# A minibinder against Tropicimonas acylphosphatase

The binder covers a surface of Tropicimonas acylphosphatase formed by a glycine-rich loop, the arginine-bearing helix that follows it, and the strand near the C-terminus. It is a helical protein of 89 residues that meets this surface with its first and fourth helices.

Target sequence: MEWDVVKVRVHGRVQGVGYRAWCREEAAVRGLNGWVRNESDGSVTVLIAGPTSTVAEMARLLEHGPSAARVTEVESAHHSGKVAQGFRIEL

Starting binder: MEEIIERIRRLLRNGPYGEGNPEEDFPALAEIIEALRARRGELPARIRAIVEKAYRRIERSEEAGEVNERDIAEIFDLLEVVLDYLERQ

Co-folded model of the target and the binder:
């Protein structure tokens, strides 16, 4: 089974709209590891690790976010290194 | 504490539409924050500080007689951190 780790930066109206809570729920349902964090510039950074197809599915969901979010740009890159089991909200 | 957790979950799912009606979101947020404050002895200092910050926003809004979308958004951000903590226990 192929495994992927991707770091995604999400821009738009993505803070204060429950994006991190939504992200944690979607990742948990899919068994993905990683974390999500609000950035000082108003963006959200997400690290997702798991089977390649599941990571790809999650990345597509991140382009939309929860209904209250308005995503304007998404940047992604493969990430190297180990990722702890579980998905959490980072401060 | 389980009931409070479920209320936060539902609020964040249903109310994260940050362009929603602040007057409807605000009473639910206030009730949750007050319930968390009532049980502050069950919370570590870091989470208590977050709850207190949210409470001061509620209190100021009630005293001013007005609520705005920015205050709602900030309280939502604070509750995301609180929920993450509570669900990891």

All structures and binding outcomes here are computer predictions, not measurements. Swaps always name binder residues. Each mutant is built on and compared with the template, the best design up to that point.

## Helix 4 and the target's arginines

The first mutant is Glu69Tyr/Phe76His. Glu69 forms a salt bridge with target Arg13, and Phe76 rests on target Gly16. The pair is predicted to bind much more weakly, with no reliable placement on the target. Losing the charge pair or making the Gly16 contact more polar could each be responsible.

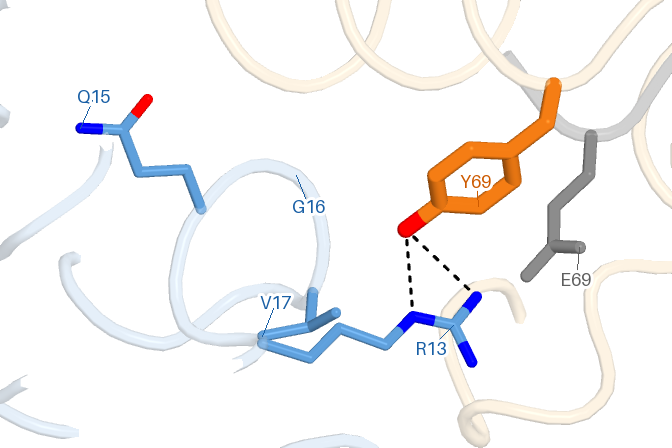
Glu69Tyr near target Arg13, Gln15, Gly16 and Val17, with the old side chain gray, the new one orange and target residues blue. Throughout, dashed lines are the polar contacts of just the one model drawn; the description keeps to bonds found in a majority of the models.

Ala73Tyr/Glu80Trp/Glu87Tyr puts aromatic rings at three positions. Ala73 touches target Gly16, and Glu87 pairs with target Arg24. Glu80 lies against target Gly18, Arg20 and Ala21, hydrogen-bonds to the backbone from Tyr19 to Ala21, and forms a salt bridge with Arg20. The mutant underperforms badly in silico and has no dependable pose. Added bulk and two missing acids are both plausible causes.

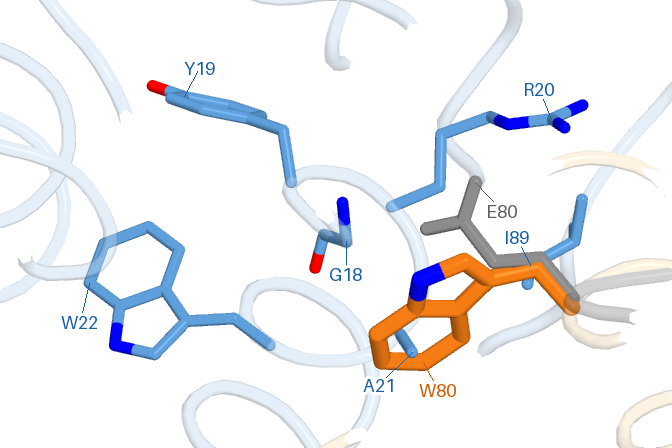
Glu80Trp laid onto the template's pose, beside target Gly18 to Trp22 and Ile89.

Asp84Ser/Glu87Asp alters both acids paired with target Arg24. Asp84 also sits against target Ile89 and hydrogen-bonds to its backbone. A large predicted loss follows, and the binding mode is uncertain. Serine cannot keep a salt bridge, though its effect is not separated from that of shortening residue 87.

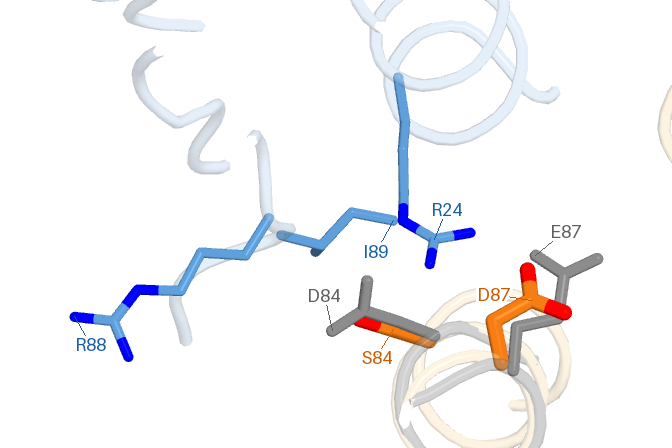
Asp84Ser/Glu87Asp laid onto the template's pose, near target Arg24, Arg88 and Ile89.

## Helix 1, the binder's loops and the acidic face

Pro16Val replaces a helix 1 proline that lies against target Val17. It is predicted to weaken binding sharply, and no convincing complex emerges. Valine is also nonpolar, so the proline's shape or its restraint on the backbone may matter in this setting.

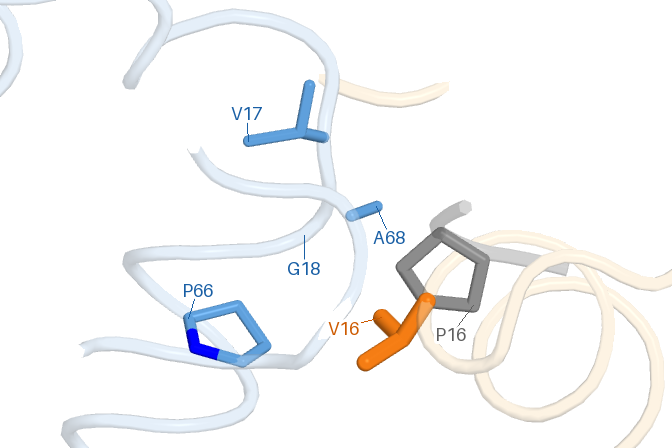
Pro16Val near target Val17, Gly18, Pro66 and Ala68.

Glu66Lys reverses the charge of a loop residue with no lasting target contact. Predicted binding is essentially unchanged, and the swap is not kept. The lysine also stays clear of the target, which probably explains the indifference.

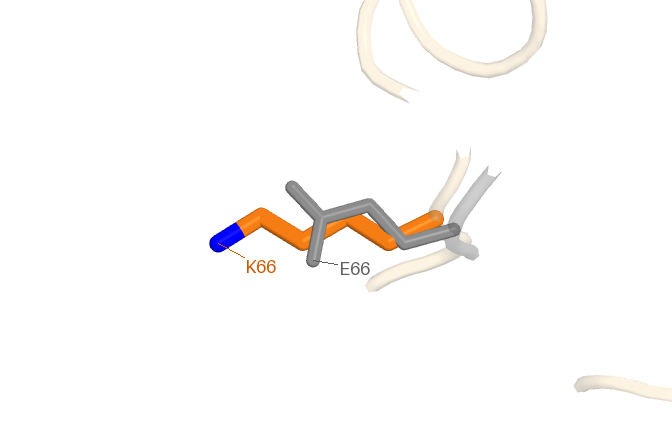
Glu66Lys, with no target residue near enough to show.

Glu80Ser changes only the acid that engages target Arg20 and the backbone around it. The mutant is predicted to bind far more weakly and finds no settled position. Backbone NH groups at the start of a helix form a natural site for a negative charge, and serine likely lacks both the charge and the reach to fill it.

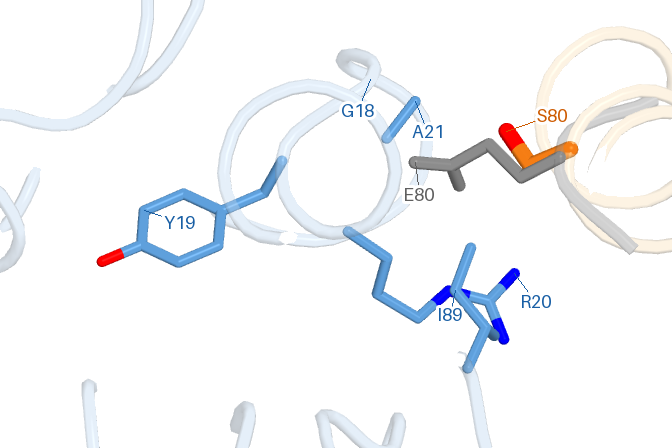
Glu80Ser laid onto the template's pose, beside target Gly18 to Ala21 and Ile89.

In Arg13Lys/Ala73Met/Asp77Arg, the original Arg13 pairs with target Glu25 and Ala73 touches target Gly16. Asp77 bonds to the backbone of target Gly16 and forms a salt bridge and a hydrogen bond with Arg20. The predicted loss is large, with no trustworthy pose. An arginine facing target Arg20 would be repelled, although the other swaps may contribute.

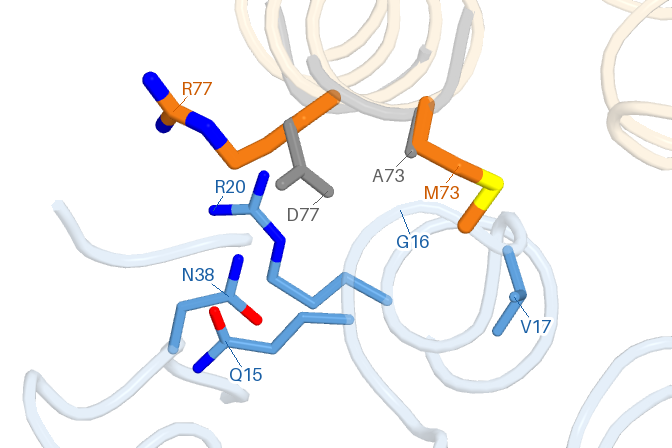
Asp77Arg and Ala73Met laid onto the template's pose, near target Gln15, Gly16, Val17, Arg20 and Asn38.

Glu19Thr/Arg46Ser changes two peripheral residues: Glu19, in a loop, grazes target Arg13, and Arg46, on helix 3, brushes target Leu91. The mutant underperforms heavily in silico, and its placement is unresolved. Such light contacts do not explain so large an effect.

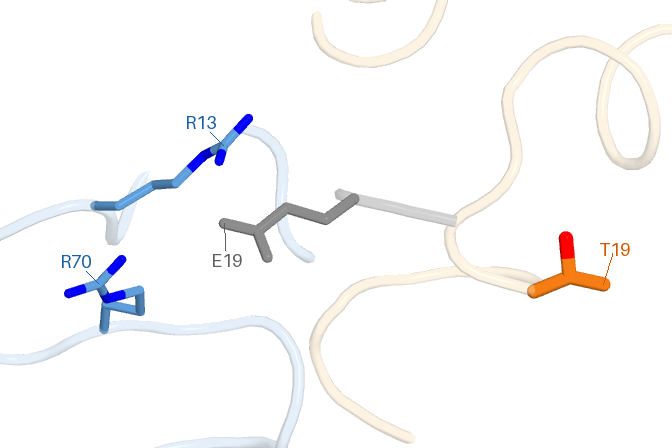
Glu19Thr laid onto the template's pose, near target Arg13 and Arg70.

Glu19Phe/Glu80Lys/Glu87Lys removes the acids next to target Arg13, Arg20 and Arg24, respectively. It is predicted to bind much more weakly, without a credible docked structure. Two lysines facing arginines would be expected to turn attraction into repulsion.

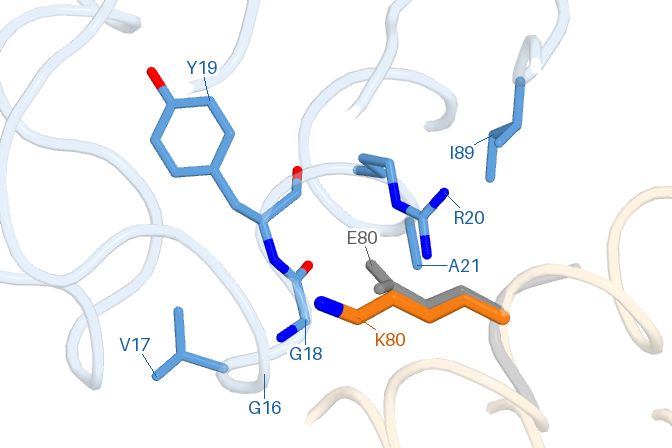
Glu80Lys laid onto the template's pose, beside target Gly16 to Ala21 and Ile89.

Glu69Trp/Glu80Trp/Glu87Asp changes the salt-bridge partners of those same three target arginines. The result is a steep predicted loss and no reliable pose. Losing Glu80 could be enough, judging by the serine mutant, but the swaps are not separated here.

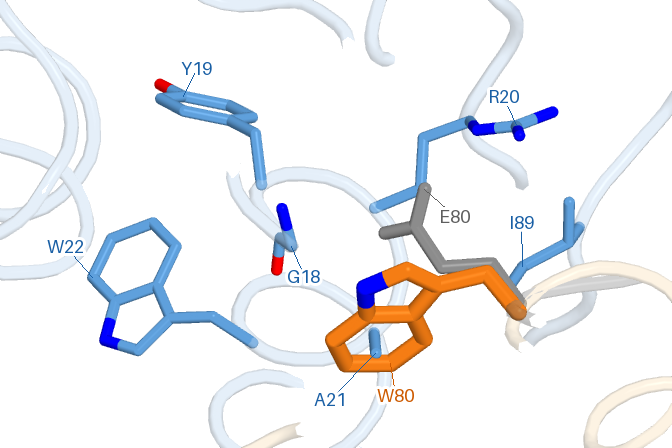
Glu80Trp laid onto the template's pose, near target Gly18 to Trp22 and Ile89.

Pro16Ala/Glu19Leu/Val82Ile replaces the proline on target Val17, the acid grazing target Arg13, and a helix 4 valine with no regular target contact. Together they are predicted to weaken binding greatly, leaving the arrangement uncertain. Positions 16 and 19 have both figured in earlier losses, so either may be involved.

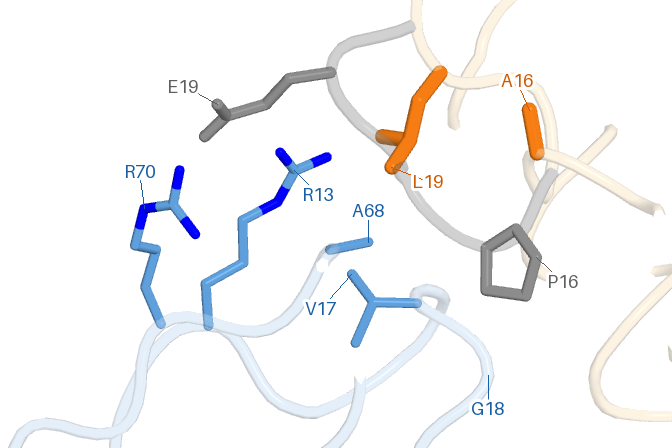
Pro16Ala and Glu19Leu near target Arg13, Val17, Gly18, Ala68 and Arg70.

## The two ends of the target helix

Pro22Leu/Glu87Asp combines a swap in helix 2, where Pro22 makes no stable target contact, with shortening of the acid paired with target Arg24. This mutant is predicted to bind more tightly and becomes the template. Asp87 keeps the salt bridge and also nestles against Arg24, while Leu22 stays off the target. A closer fit or a steadier helix 2 could account for the gain. The earlier losses involving Glu87Asp probably came from its companion swaps.

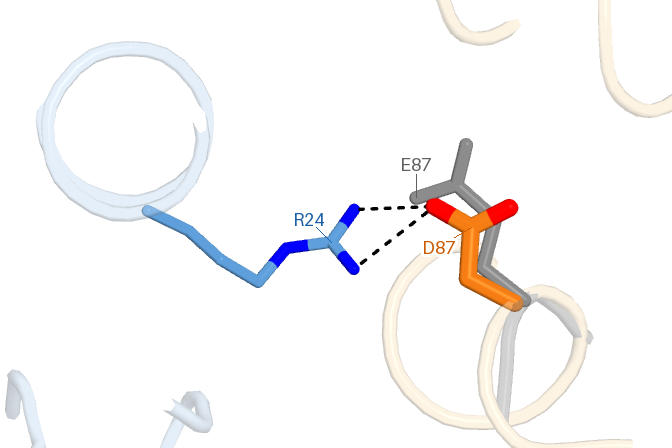
Glu87Asp beside target Arg24.

Pro16Phe puts a large ring in place of the proline on target Val17. It underperforms by a wide margin in silico. Phe16 lies against target Gly18, Ala21, Trp22 and Pro66, and its backbone bonds to Ser67 and Ala68. Binder Tyr17 also gains a hydrogen bond to target Ser67. However, binder Phe76 leaves target Gly16, and Glu80 loses its bond to target Tyr19. The ring may force an awkward shift that the added contacts cannot repay.

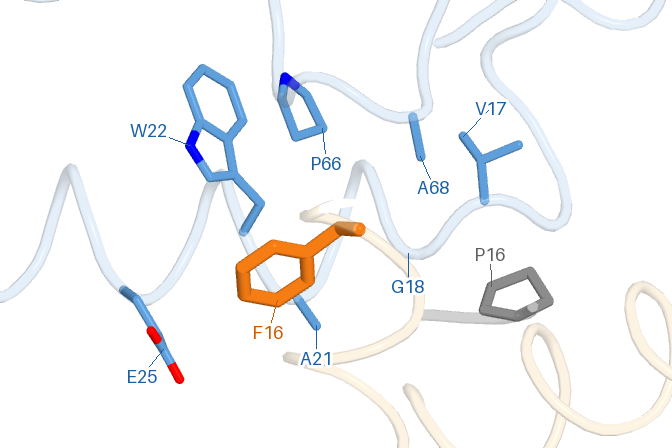
Pro16Phe with the old binder laid onto the new pose, near target Val17, Gly18, Ala21, Trp22, Pro66 and Ala68.

Glu80Lys/Leu83Val changes the acid at target Arg20 and a leucine that only skims target Arg24. The mutant is predicted to bind far more weakly, and no firm pose is found. A positive charge in a site suited to an anion is the likeliest cause.

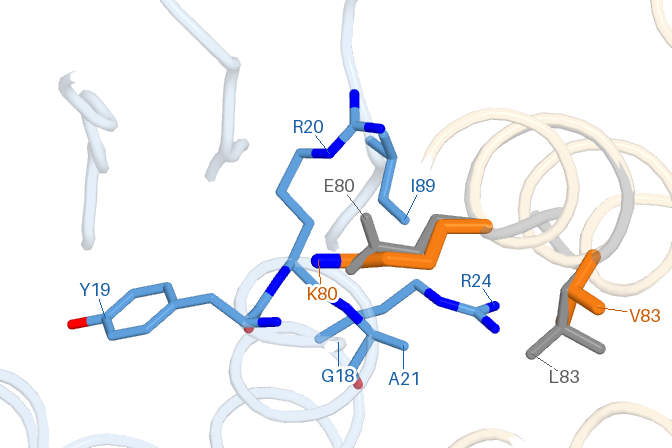
Glu80Lys/Leu83Val laid onto the template's pose, near target Gly18 to Ala21, Arg24 and Ile89.

## Helix 1 and the facing target loops

Tyr17Gly removes a side chain that has no persistent target contact in the template. The swap is predicted to strengthen binding and is carried forward. Gly17 makes no steady contact either, so the contacts offer no explanation. Extra backbone freedom at the end of helix 1 is one possibility.

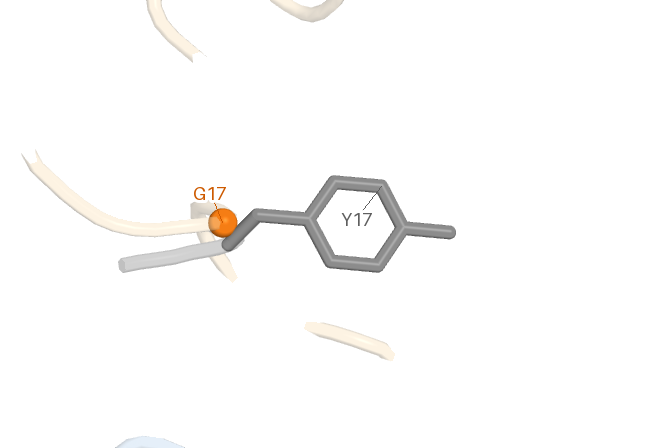
Tyr17Gly, with no target residue within drawing range.

Pro16Ala, now on its own, trims the residue resting on target Val17. The predicted loss is large. Ala16 only brushes target Ala68, so it seems to give up the proline's packing with little in exchange.

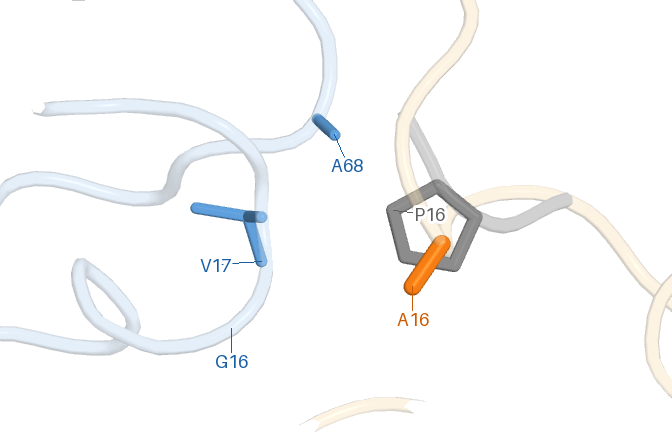
Pro16Ala near target Gly16, Val17 and Ala68.

Gly15Arg/Pro16Ala/Ile33Val repeats that swap with two others. Gly15 lightly touches target Val17 and Ala68, Pro16 rests on Val17, and Ile33 in helix 2 has no steady target contact. The mutant strongly outperforms the template in silico and replaces it.

Arg15 now covers target Val17 and hydrogen-bonds to the backbone of Gly16. Ala16 fits against target Gly18 and Pro66 and makes backbone-to-backbone hydrogen bonds with Ser67 and Ala68, helped by an NH group that proline lacks. Binder Arg13 adds packing against target Glu25, while Val33 remains out of contact.

As with Pro16Phe, the Phe76 contact and the bond from Glu80 to target Tyr19 disappear, so those losses alone cannot explain that mutant's outcome. Arg15 plausibly takes over the proline's role on Val17 and frees a small residue 16 to meet the other loop, though neither Gly15Arg nor Ile33Val is tested alone.

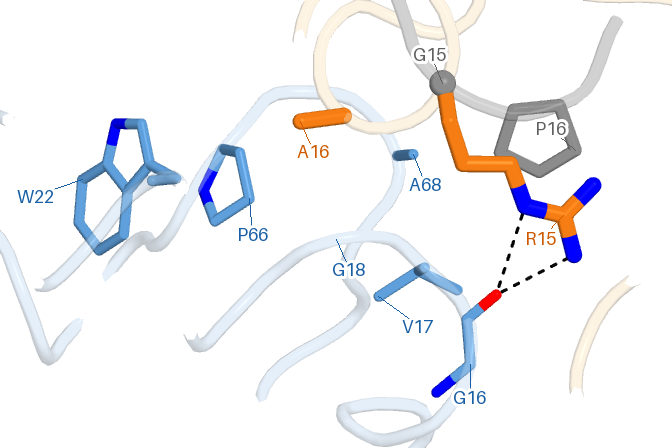
Pro16Ala and Gly15Arg with the old binder laid onto the new pose, near target Gly16, Val17, Gly18, Trp22, Pro66 and Ala68.

Arg13Leu/Gly18Glu/Glu80Leu changes the binder's partner for target Glu25, a loop glycine grazing target Ala68, and the acid at target Arg20. It is predicted to weaken binding severely, with no dependable pose. The leucines can keep neither salt bridge, and replacing the glycine may also strain the loop.

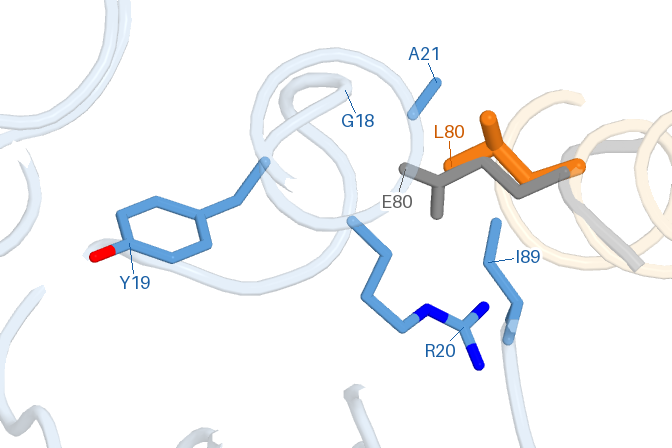
Glu80Leu laid onto the template's pose, beside target Gly18 to Ala21 and Ile89.

## The interface as a whole

The best design carries Gly15Arg/Pro16Ala/Tyr17Gly/Pro22Leu/Ile33Val/Glu87Asp. It is predicted to bind much more tightly than the starting binder, and its interface is modelled with confidence.

Final binder: MEEIIERIRRLLRNRAGGEGNLEEDFPALAEIVEALRARRGELPARIRAIVEKAYRRIERSEEAGEVNERDIAEIFDLLEVVLDYLDRQ

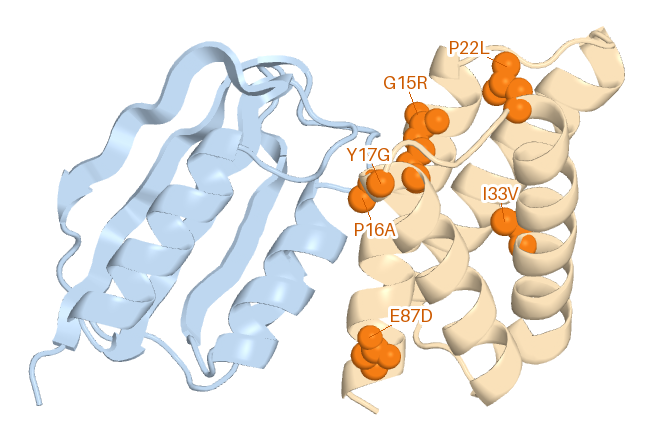
The whole final complex, with the target pale blue, the binder pale orange and side chains that differ from the start as orange spheres.

The predictions favor an acidic face on helix 4. Binder Glu80 engages target Arg20 and the adjacent backbone, and every mutant replacing it shows a large predicted loss. Binder Asp77 binds target Gly16, Arg20 and Asn38, while Asp84 and Asp87 share target Arg24, though these three acids are tested only in combinations. Nonpolar contacts flank them: binder Leu12 on target Ala21, Ala73 on target Gly16, and Val81 on target Leu91.

On helix 1, the favored arrangement has binder Arg13 paired with target Glu25, Arg15 covering target Val17, and a small residue 16 whose backbone bonds to target Ser67 and Ala68. The predictions argue against trading the helix 4 acids for positive or uncharged side chains, and against replacing Pro16 by itself: alanine there is favored only alongside Gly15Arg and Ile33Val.